# Side-chain replacements in a minibinder against an Endozoicomonas nucleotidyltransferase

A phenylalanine on one of the target's helices is the most distinctive residue of this site. Together with a neighboring leucine and isoleucine it forms a hydrophobic patch, and nearby lies a group of aspartates. The target is a nucleotidyltransferase family protein from an unclassified Endozoicomonas, and the sequence shown may be just one domain of it.

Target sequence: MPKLTMNELREYRVSIIRIVESYHCSNPGVFGSLARNGYIDEGNDIDILVESTDQTTLFDIGNIECDLKDLLNIPVDVVARESIYEPYRKQIEQDIRVL

Starting design, a helical minibinder of 80 residues: SRVDRAAGIVGRMVLNAGKKKRYGALEWVWRHVDKDKGLYLPALEVLLERLKEKKKREDTEAVSMAIEAVKEKIEELRAQ

Predicted complex (target, then binder):
Amino acid sequence: MPKLTMNELREYRVSIIRIVESYHCSNPGVFGSLARNGYIDEGNDIDILVESTDQTTLFDIGNIECDLKDLLNIPVDVVARESIYEPYRKQIEQDIRVL
Amino acid sequence: SRVDRAAGIVGRMVLNAGKKKRYGALEWVWRHVDKDKGLYLPALEVLLERLKEKKKREDTEAVSMAIEAVKEKIEELRAQ
């Protein structure tokens, strides 16, 4: 059985947005295997894209990852949109699922 | 400690950049590192030692690239 589905993640939408916005980020979206396949298995991380601002720090990103892991009991990899290497941006943007 | 926490955060970003082929992402990370050399130089020194230990257990291209990127950044910061 899958460890988490996209539908199950969406049940946490309000909590995820609140966590993201509490750390100077916004507009959380899902990408990676969860977005492409609709589910992840044991051992996979959840990939979350966020938008950052001039106020966002590396600790903000780390804090979002920690708080989301505590919320979901699954490791979360948080990526700032501004950190994406340009040639890979198209692929990530095609994969994104809005929470 | 704050230094240890910073090392962990940067380490995840550097390793993920290699694993997920997001190599250019380090420019964004380094811009933030540049803003606080007092914190991040010691943090990168801690991170480098952790990566060398990781390489002994898991000798991947991502780990080797992370080591080289961190070494270069440390040299750059020390030269300032």

All structures and binding outcomes here were computed by structure prediction, and none was measured experimentally.

In the starting model, the binder's first helix ran across the hydrophobic patch. Its Arg2, Arg5, Ala6 and Ile9 gathered around target Phe59, while Met13 touched target Leu58 and Ile61. Further along, binder Arg12, Lys20 and Arg22 paired with target carboxylates. Trp28 and His32 on the binder's second helix, and Leu39 and Tyr40 on its third, completed the interface.

Each candidate carried one binder replacement, made in the running best and compared with it.

## Candidate 1: A6R

A6R was predicted to be strongly deleterious. Binder Ala6, on the first helix, had rested against target Phe59. Arginine still reached that ring, but binder Leu39 lost its own contact with it. A plausible reading is that the long side chain crowded a space where a methyl group had been enough. New salt bridges elsewhere, from binder Lys20 to target Asp45 and from binder Arg22 to target Asp47, did not compensate. The starting design remained the running best.

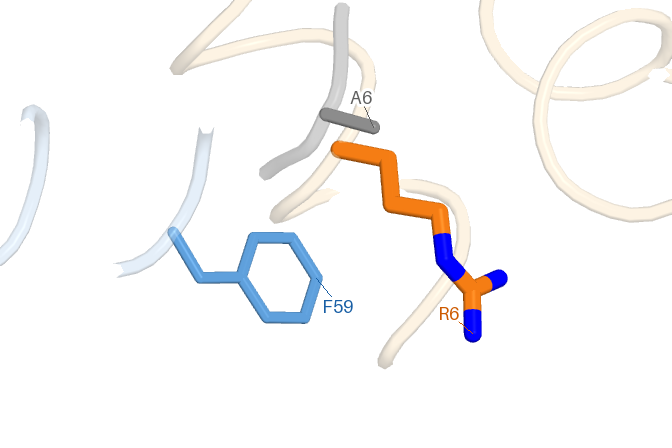
A6R beside target Phe59, with the old side chain in gray, the new one in orange and target residues in blue. The close-ups each come from a single predicted structure, whose polar contacts are dashed; the text follows the consensus of the predictions, so the two can differ.

## Candidate 2: R12I

Isoleucine in place of Arg12 was predicted to be deleterious. The arginine, midway along the first helix, had formed a salt bridge with target Glu65, which isoleucine only grazed. This replacement both removed a charge and put a beta-branched side chain into a helix, where branching next to the backbone is awkward. One candidate could not separate those effects, and Arg12 stayed.

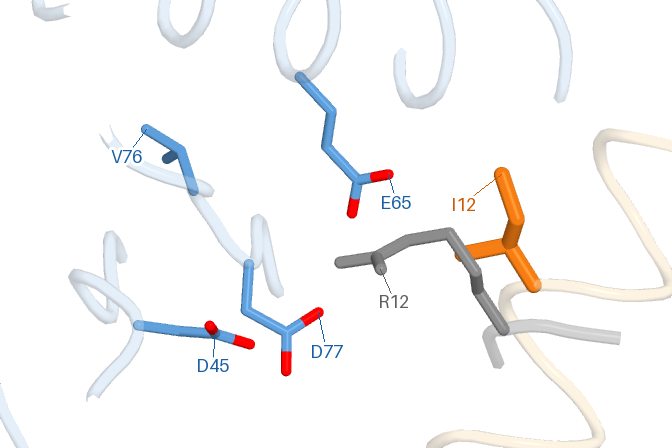
R12I with target Asp45, Glu65, Val76 and Asp77.

## Candidate 3: A25V

The A25V replacement was predicted to be beneficial. Binder Ala25, on the second helix, had only brushed target Ser83 and Tyr85. With valine there, the backbone at this position hydrogen-bonded to the backbone of Ser83. Valine's side chain cannot make that bond, so its extra bulk probably helped by settling the helix in a suitable position.

Elsewhere, binder Arg22 came to lie against target Phe31, binder Lys20 gained a salt bridge to target Asp45, and binder Asn16 traded its hydrogen bond with target Asp77 for simple contact. This candidate became the running best.

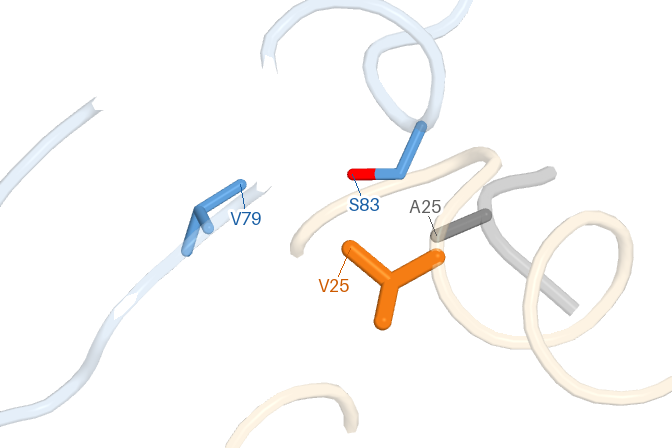
A25V with target Val79 and Ser83.

## Candidate 4: R22F

For R22F, the prediction was strongly deleterious. Arg22, in the loop between the binder's first two helices, had lain against target Phe31 while forming salt bridges with Asp47 and Asp77. Arginine suits such a spot because it offers both a nonpolar stem and a positive tip. Phenylalanine found no lasting contact with the target.

The changes spread: binder Met13 left target Leu58 and Ile61, and binder Lys20 lost target Asp45. New contacts, including binder Val10 with target Leu58 and binder Lys21 with target Tyr88, suggested that the binder had shifted once its loop was no longer anchored. Arg22 was kept.

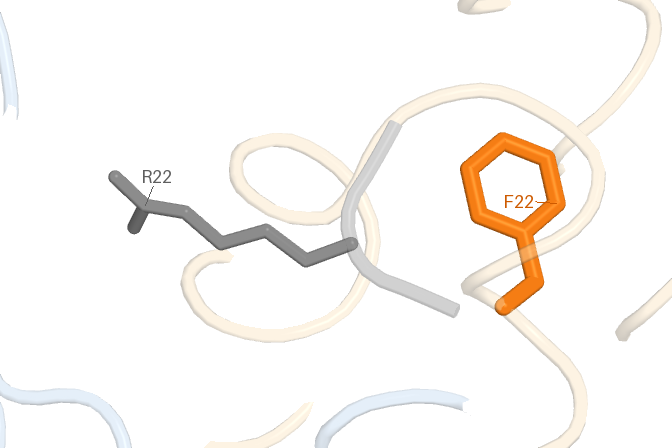
R22F, with the old binder superimposed on the new pose and no target residue near enough to draw.

## Candidate 5: N16Y

N16Y was predicted to be neutral. Asn16, on the binder's first helix, had touched target Asp77, and tyrosine kept that contact while extending to Val79. Meanwhile binder Lys20, one turn away, lost its salt bridges to target Asp45, Asp47 and Asp77. The added surface may have offset that loss, or those bridges may have been worth little. The running best did not change.

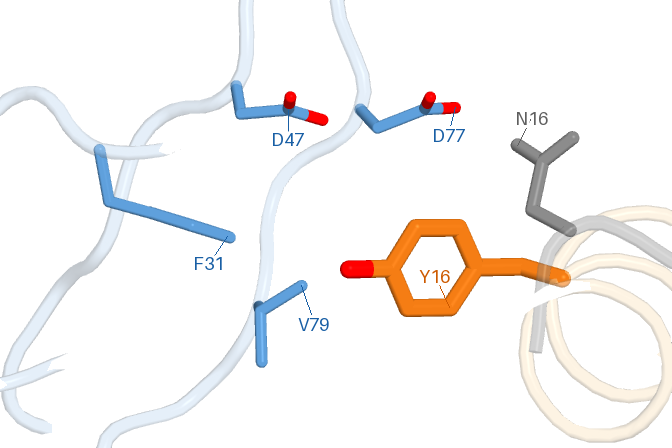
N16Y with target Phe31, Asp47, Asp77 and Val79.

## Candidate 6: K20M

Replacing Lys20 with methionine was predicted to be neutral. From the end of the first helix, the lysine had reached target Asp45, Asp47 and Asp77, whereas methionine made no persistent contact. Binder Asn16 regained its hydrogen bond to Asp77, and binder Trp28 slipped off target Ile61.

The lysine's salt bridges therefore seemed dispensable. Exposed charge pairs often contribute little, since both partners give up favorable interactions with water to form them. With no gain from the replacement, Lys20 stayed.

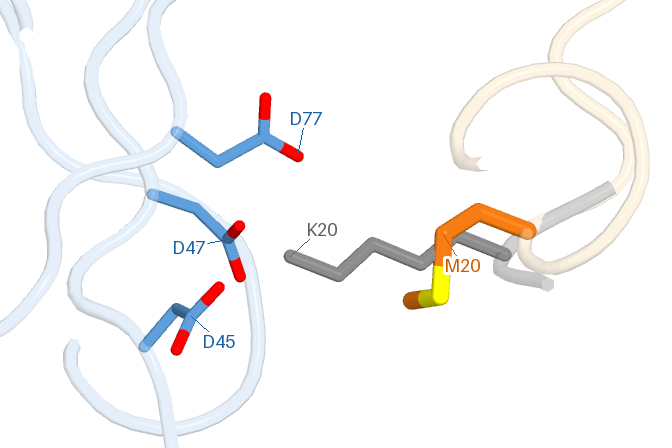
K20M with target Asp45, Asp47 and Asp77.

## Candidate 7: G18L

Leucine at position 18 was predicted to be beneficial. Neither the original glycine nor the leucine, late in the binder's first helix, kept any contact with the target. The only new interaction was between binder Val25 and target Val79.

The effect was probably indirect. Glycine is flexible and poor at supporting a helix, while leucine favors one, so the replacement may have steadied the segment leading into the Arg22 loop. The running best now carried A25V+G18L.

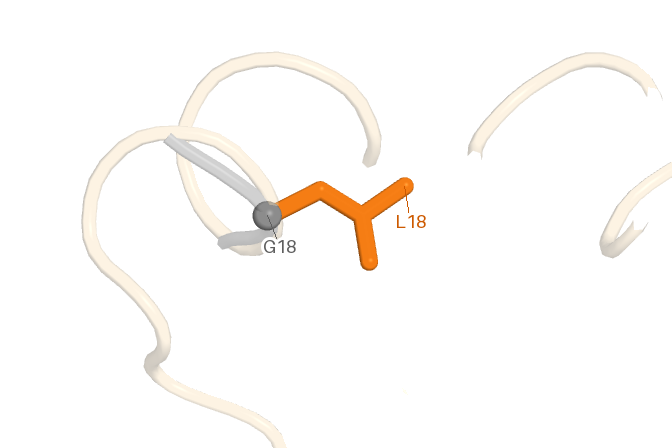
G18L, with no target residue close enough to be shown.

## Candidate 8: W28R

W28R was predicted to be deleterious. Trp28, on the binder's second helix, had spread its indole across target Leu58, Ile61, Ala80, Glu82 and Ser83. Arginine still touched Ala80 and Ser83, and it added a hydrogen bond to Ser52 and a salt bridge to Glu82, but it no longer reached Leu58 or Ile61. Covering those hydrophobic residues appeared to matter more than the new polar interactions. The tryptophan was retained.

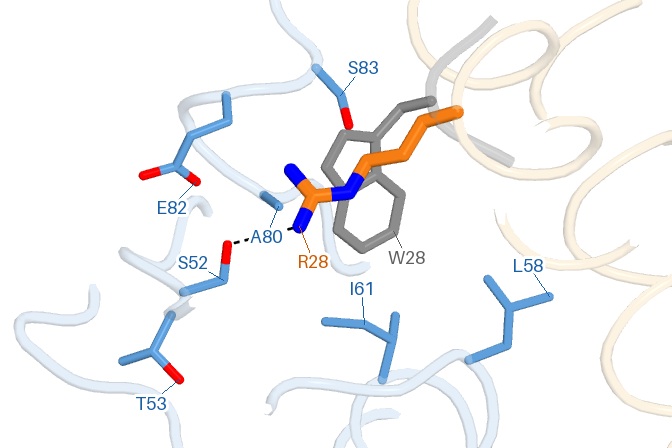
W28R with target Ser52, Thr53, Leu58, Ile61, Ala80, Glu82 and Ser83.

## Candidate 9: A6F

The prediction for A6F was deleterious. Like the alanine before it, phenylalanine touched target Phe59, and pairing two aromatic rings can be favorable. However, binder Leu39 lost its contact with Phe59, just as it had with A6R. Since this side chain was uncharged, size looked like the shared problem. Ala6 remained in place.

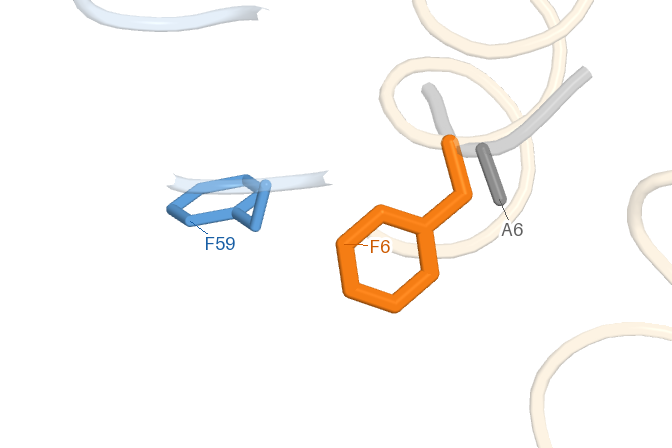
A6F next to target Phe59.

## Candidate 10: V10L

V10L was predicted to be neutral. Both valine and leucine at this first-helix position only skimmed target Leu58, and nothing else at the interface changed. The position seemed too peripheral for a slightly longer side chain to bury useful surface, and the replacement was not carried forward.

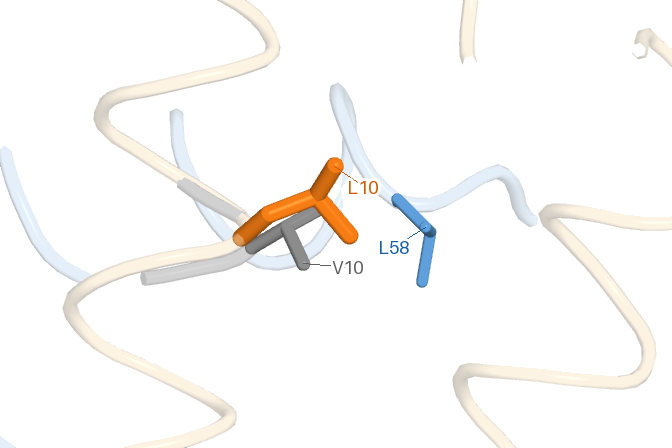
V10L near target Leu58.

## Candidate 11: A6V

Valine in place of Ala6 was predicted to be deleterious. It kept the contact with target Phe59, but this time binder Arg5 lost its contact with the ring. Arginine, phenylalanine and valine had each cost a neighbor its place against Phe59, which suggested that there was little room here beyond alanine's methyl group. The running best kept Ala6.

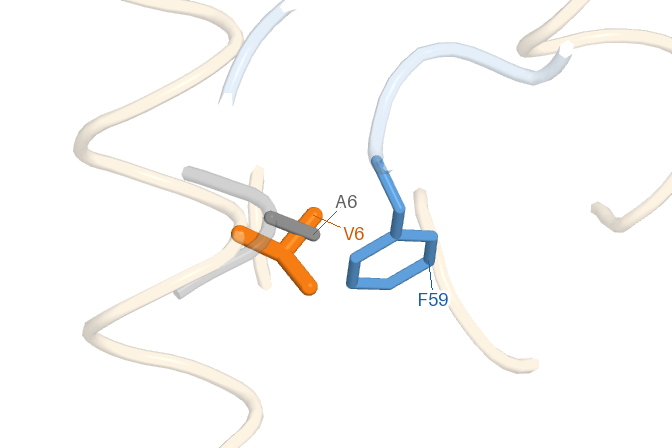
A6V next to target Phe59.

## Candidate 12: R12L

R12L was predicted to be neutral. In the running best, Arg12 paired with target Glu65 and also hydrogen-bonded to the backbone of target Val76. Leucine gave up both interactions and made only glancing contact with Glu65.

That changed the reading of R12I. Both replacements removed the charge, so the lost salt bridge alone was an unlikely explanation for isoleucine's result. Its beta-branching was a better suspect, although the two were tested in different backgrounds. Leucine was not adopted.

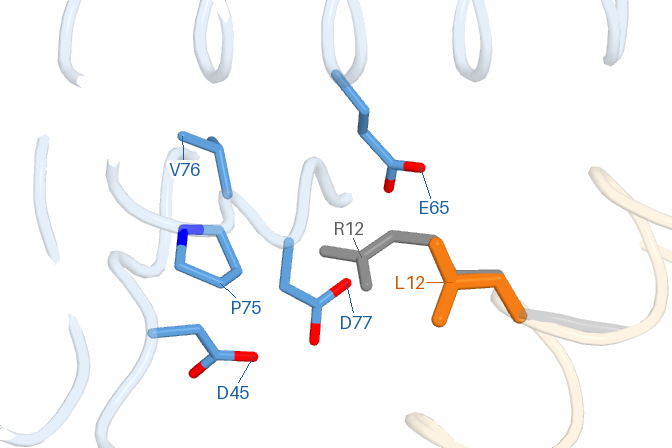
R12L with target Asp45, Glu65, Pro75, Val76 and Asp77.

## Candidate 13: R12K

Lysine at position 12 was also predicted to be neutral. It reproduced arginine's salt bridge to target Glu65 and its hydrogen bond to the Val76 backbone, as might be expected of another long, positive side chain. Arginine, lysine and leucine are all comfortable in helices, which may be why they were interchangeable here. The running best was unchanged.

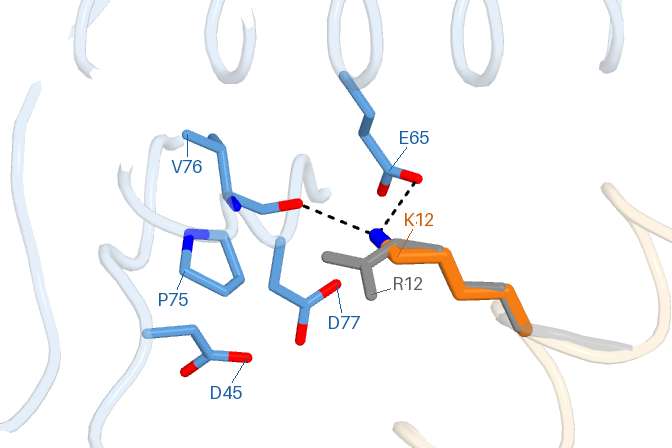
R12K with target Asp45, Glu65, Pro75, Val76 and Asp77.

## Candidate 14: N16F

The N16F replacement was predicted to be deleterious. Phenylalanine kept asparagine's contact with target Asp77 and added Val79, while binder Lys20 lost its salt bridges to the target aspartates. Tyrosine had produced the same pattern with a neutral prediction, so the contacts did not explain the difference. Possibly tyrosine's hydroxyl made a ring easier to accommodate beside the carboxylates. Asn16 was kept.

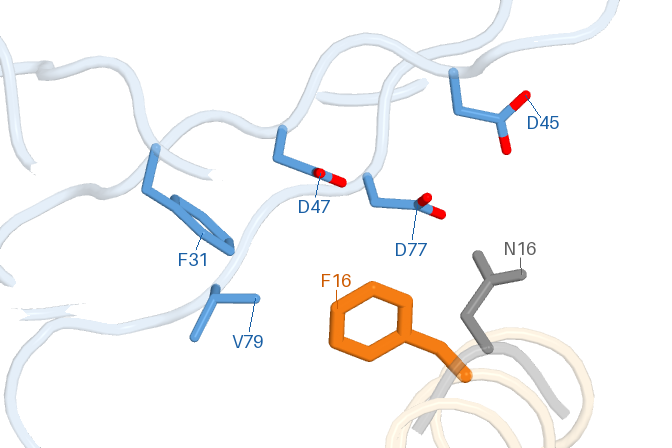
N16F with target Phe31, Asp45, Asp47, Asp77 and Val79.

## Candidate 15: R5E

R5E was predicted to be neutral. Arg5, early in the binder's first helix, had leaned on target Phe59 and hydrogen-bonded to Asn63. Glutamate lost the hydrogen bond but still touched the ring, presumably through its methylene groups. Neither the positive charge nor that bond appeared essential. The replacement was set aside.

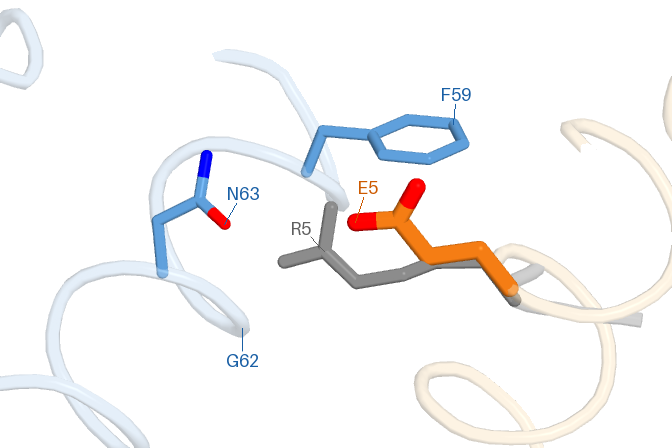
R5E with target Phe59, Gly62 and Asn63.

## Candidate 16: R2L

Exchanging Arg2 for leucine was predicted to be neutral. Both side chains, at the start of the first helix, lay against target Phe59. A more hydrophobic partner for the ring brought no advantage, perhaps because this end of the helix was largely exposed to solvent. Arg2 stayed.

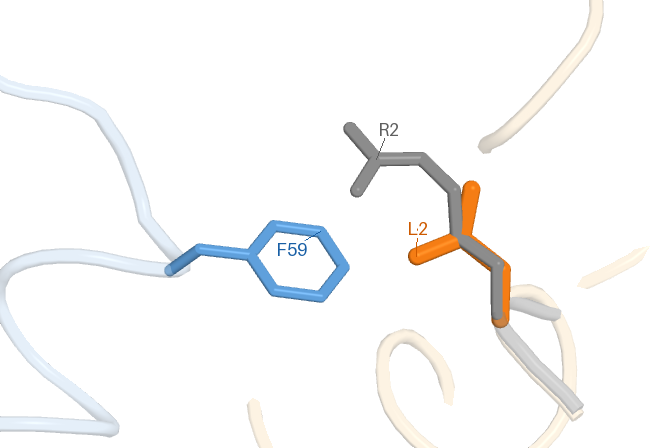
R2L beside target Phe59.

## Candidate 17: R2D

With R2D, the prediction was again neutral. The short aspartate hardly reached target Phe59, where arginine had made clear contact. Tolerance of positive, hydrophobic and negative side chains suggested that position 2 contributed little to predicted binding. The running best stood.

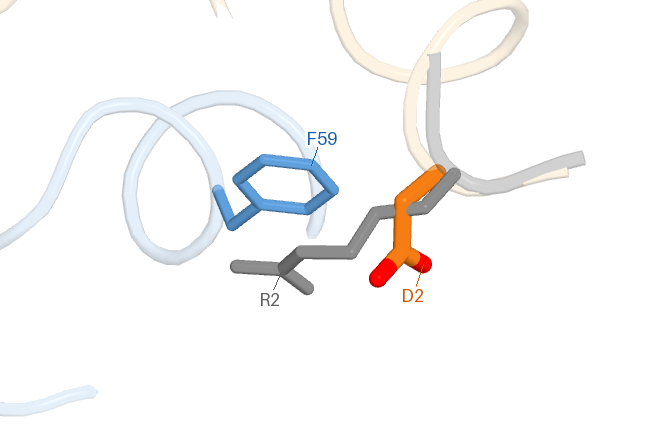
R2D beside target Phe59.

## Candidate 18: W28Q

W28Q was predicted to be deleterious. Glutamine touched only target Ser83, giving up tryptophan's contacts with Leu58, Ile61, Ala80 and Glu82. The backbone hydrogen bond between binder Val25 and target Ser83 also disappeared, as did the bond from binder His32 to the backbone of target Thr56. As with W28R, the hydrophobic patch lost its cover, and here the second helix seemed to loosen too. Trp28 was retained.

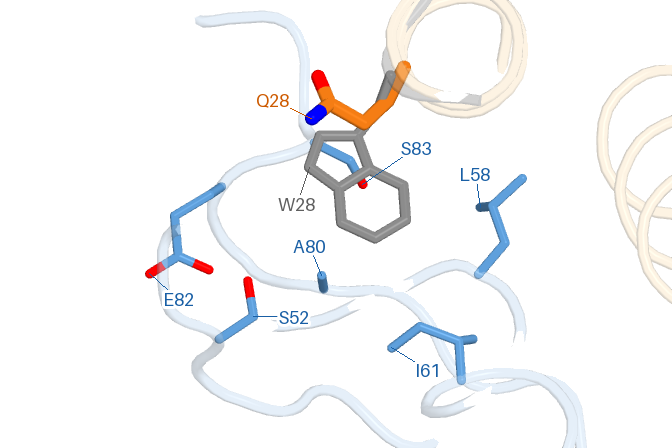
W28Q with target Ser52, Leu58, Ile61, Ala80, Glu82 and Ser83.

## The final design

The best design overall was candidate 7, carrying A25V+G18L. It was predicted to be a large improvement on the start, and its interface was modelled with confidence.

Final sequence: SRVDRAAGIVGRMVLNALKKKRYGVLEWVWRHVDKDKGLYLPALEVLLERLKEKKKREDTEAVSMAIEAVKEKIEELRAQ

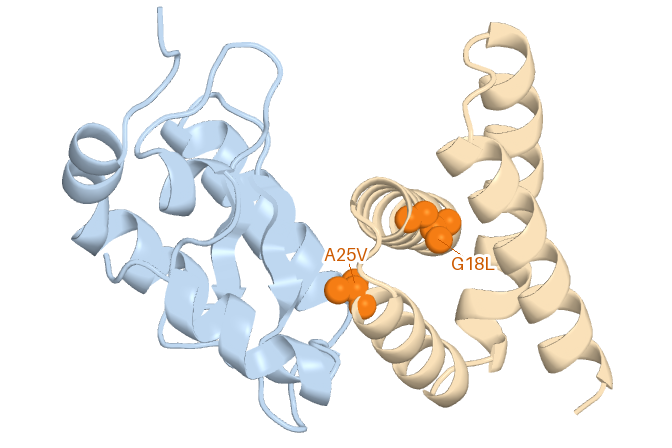
The final complex, with the target in pale blue, the binder in pale orange and the side chains that differ from the start as orange spheres.

## What this target wants from a binder

The predictions favored close hydrophobic coverage of target Leu58, Phe59 and Ile61. That meant a small alanine at binder position 6 and a broad tryptophan at 28. Binder Ile9, Met13, Val29, His32, Leu39 and Tyr40 also contacted this patch, but were never varied.

At the target's acidic region, the predictions favored arginine at binder position 22, lying against Phe31 and pairing with Asp47 and Asp77. They also favored valine at binder position 25, beside target Val79 and Ser83, and a helix-forming leucine at 18, away from the target. Binder positions 2, 5, 10 and 20 tolerated the replacements tried, and position 12 accepted arginine, lysine or leucine.

The choices to avoid, according to the predictions, were larger side chains at 6, arginine or glutamine at 28, isoleucine at 12, and phenylalanine at 16 or 22.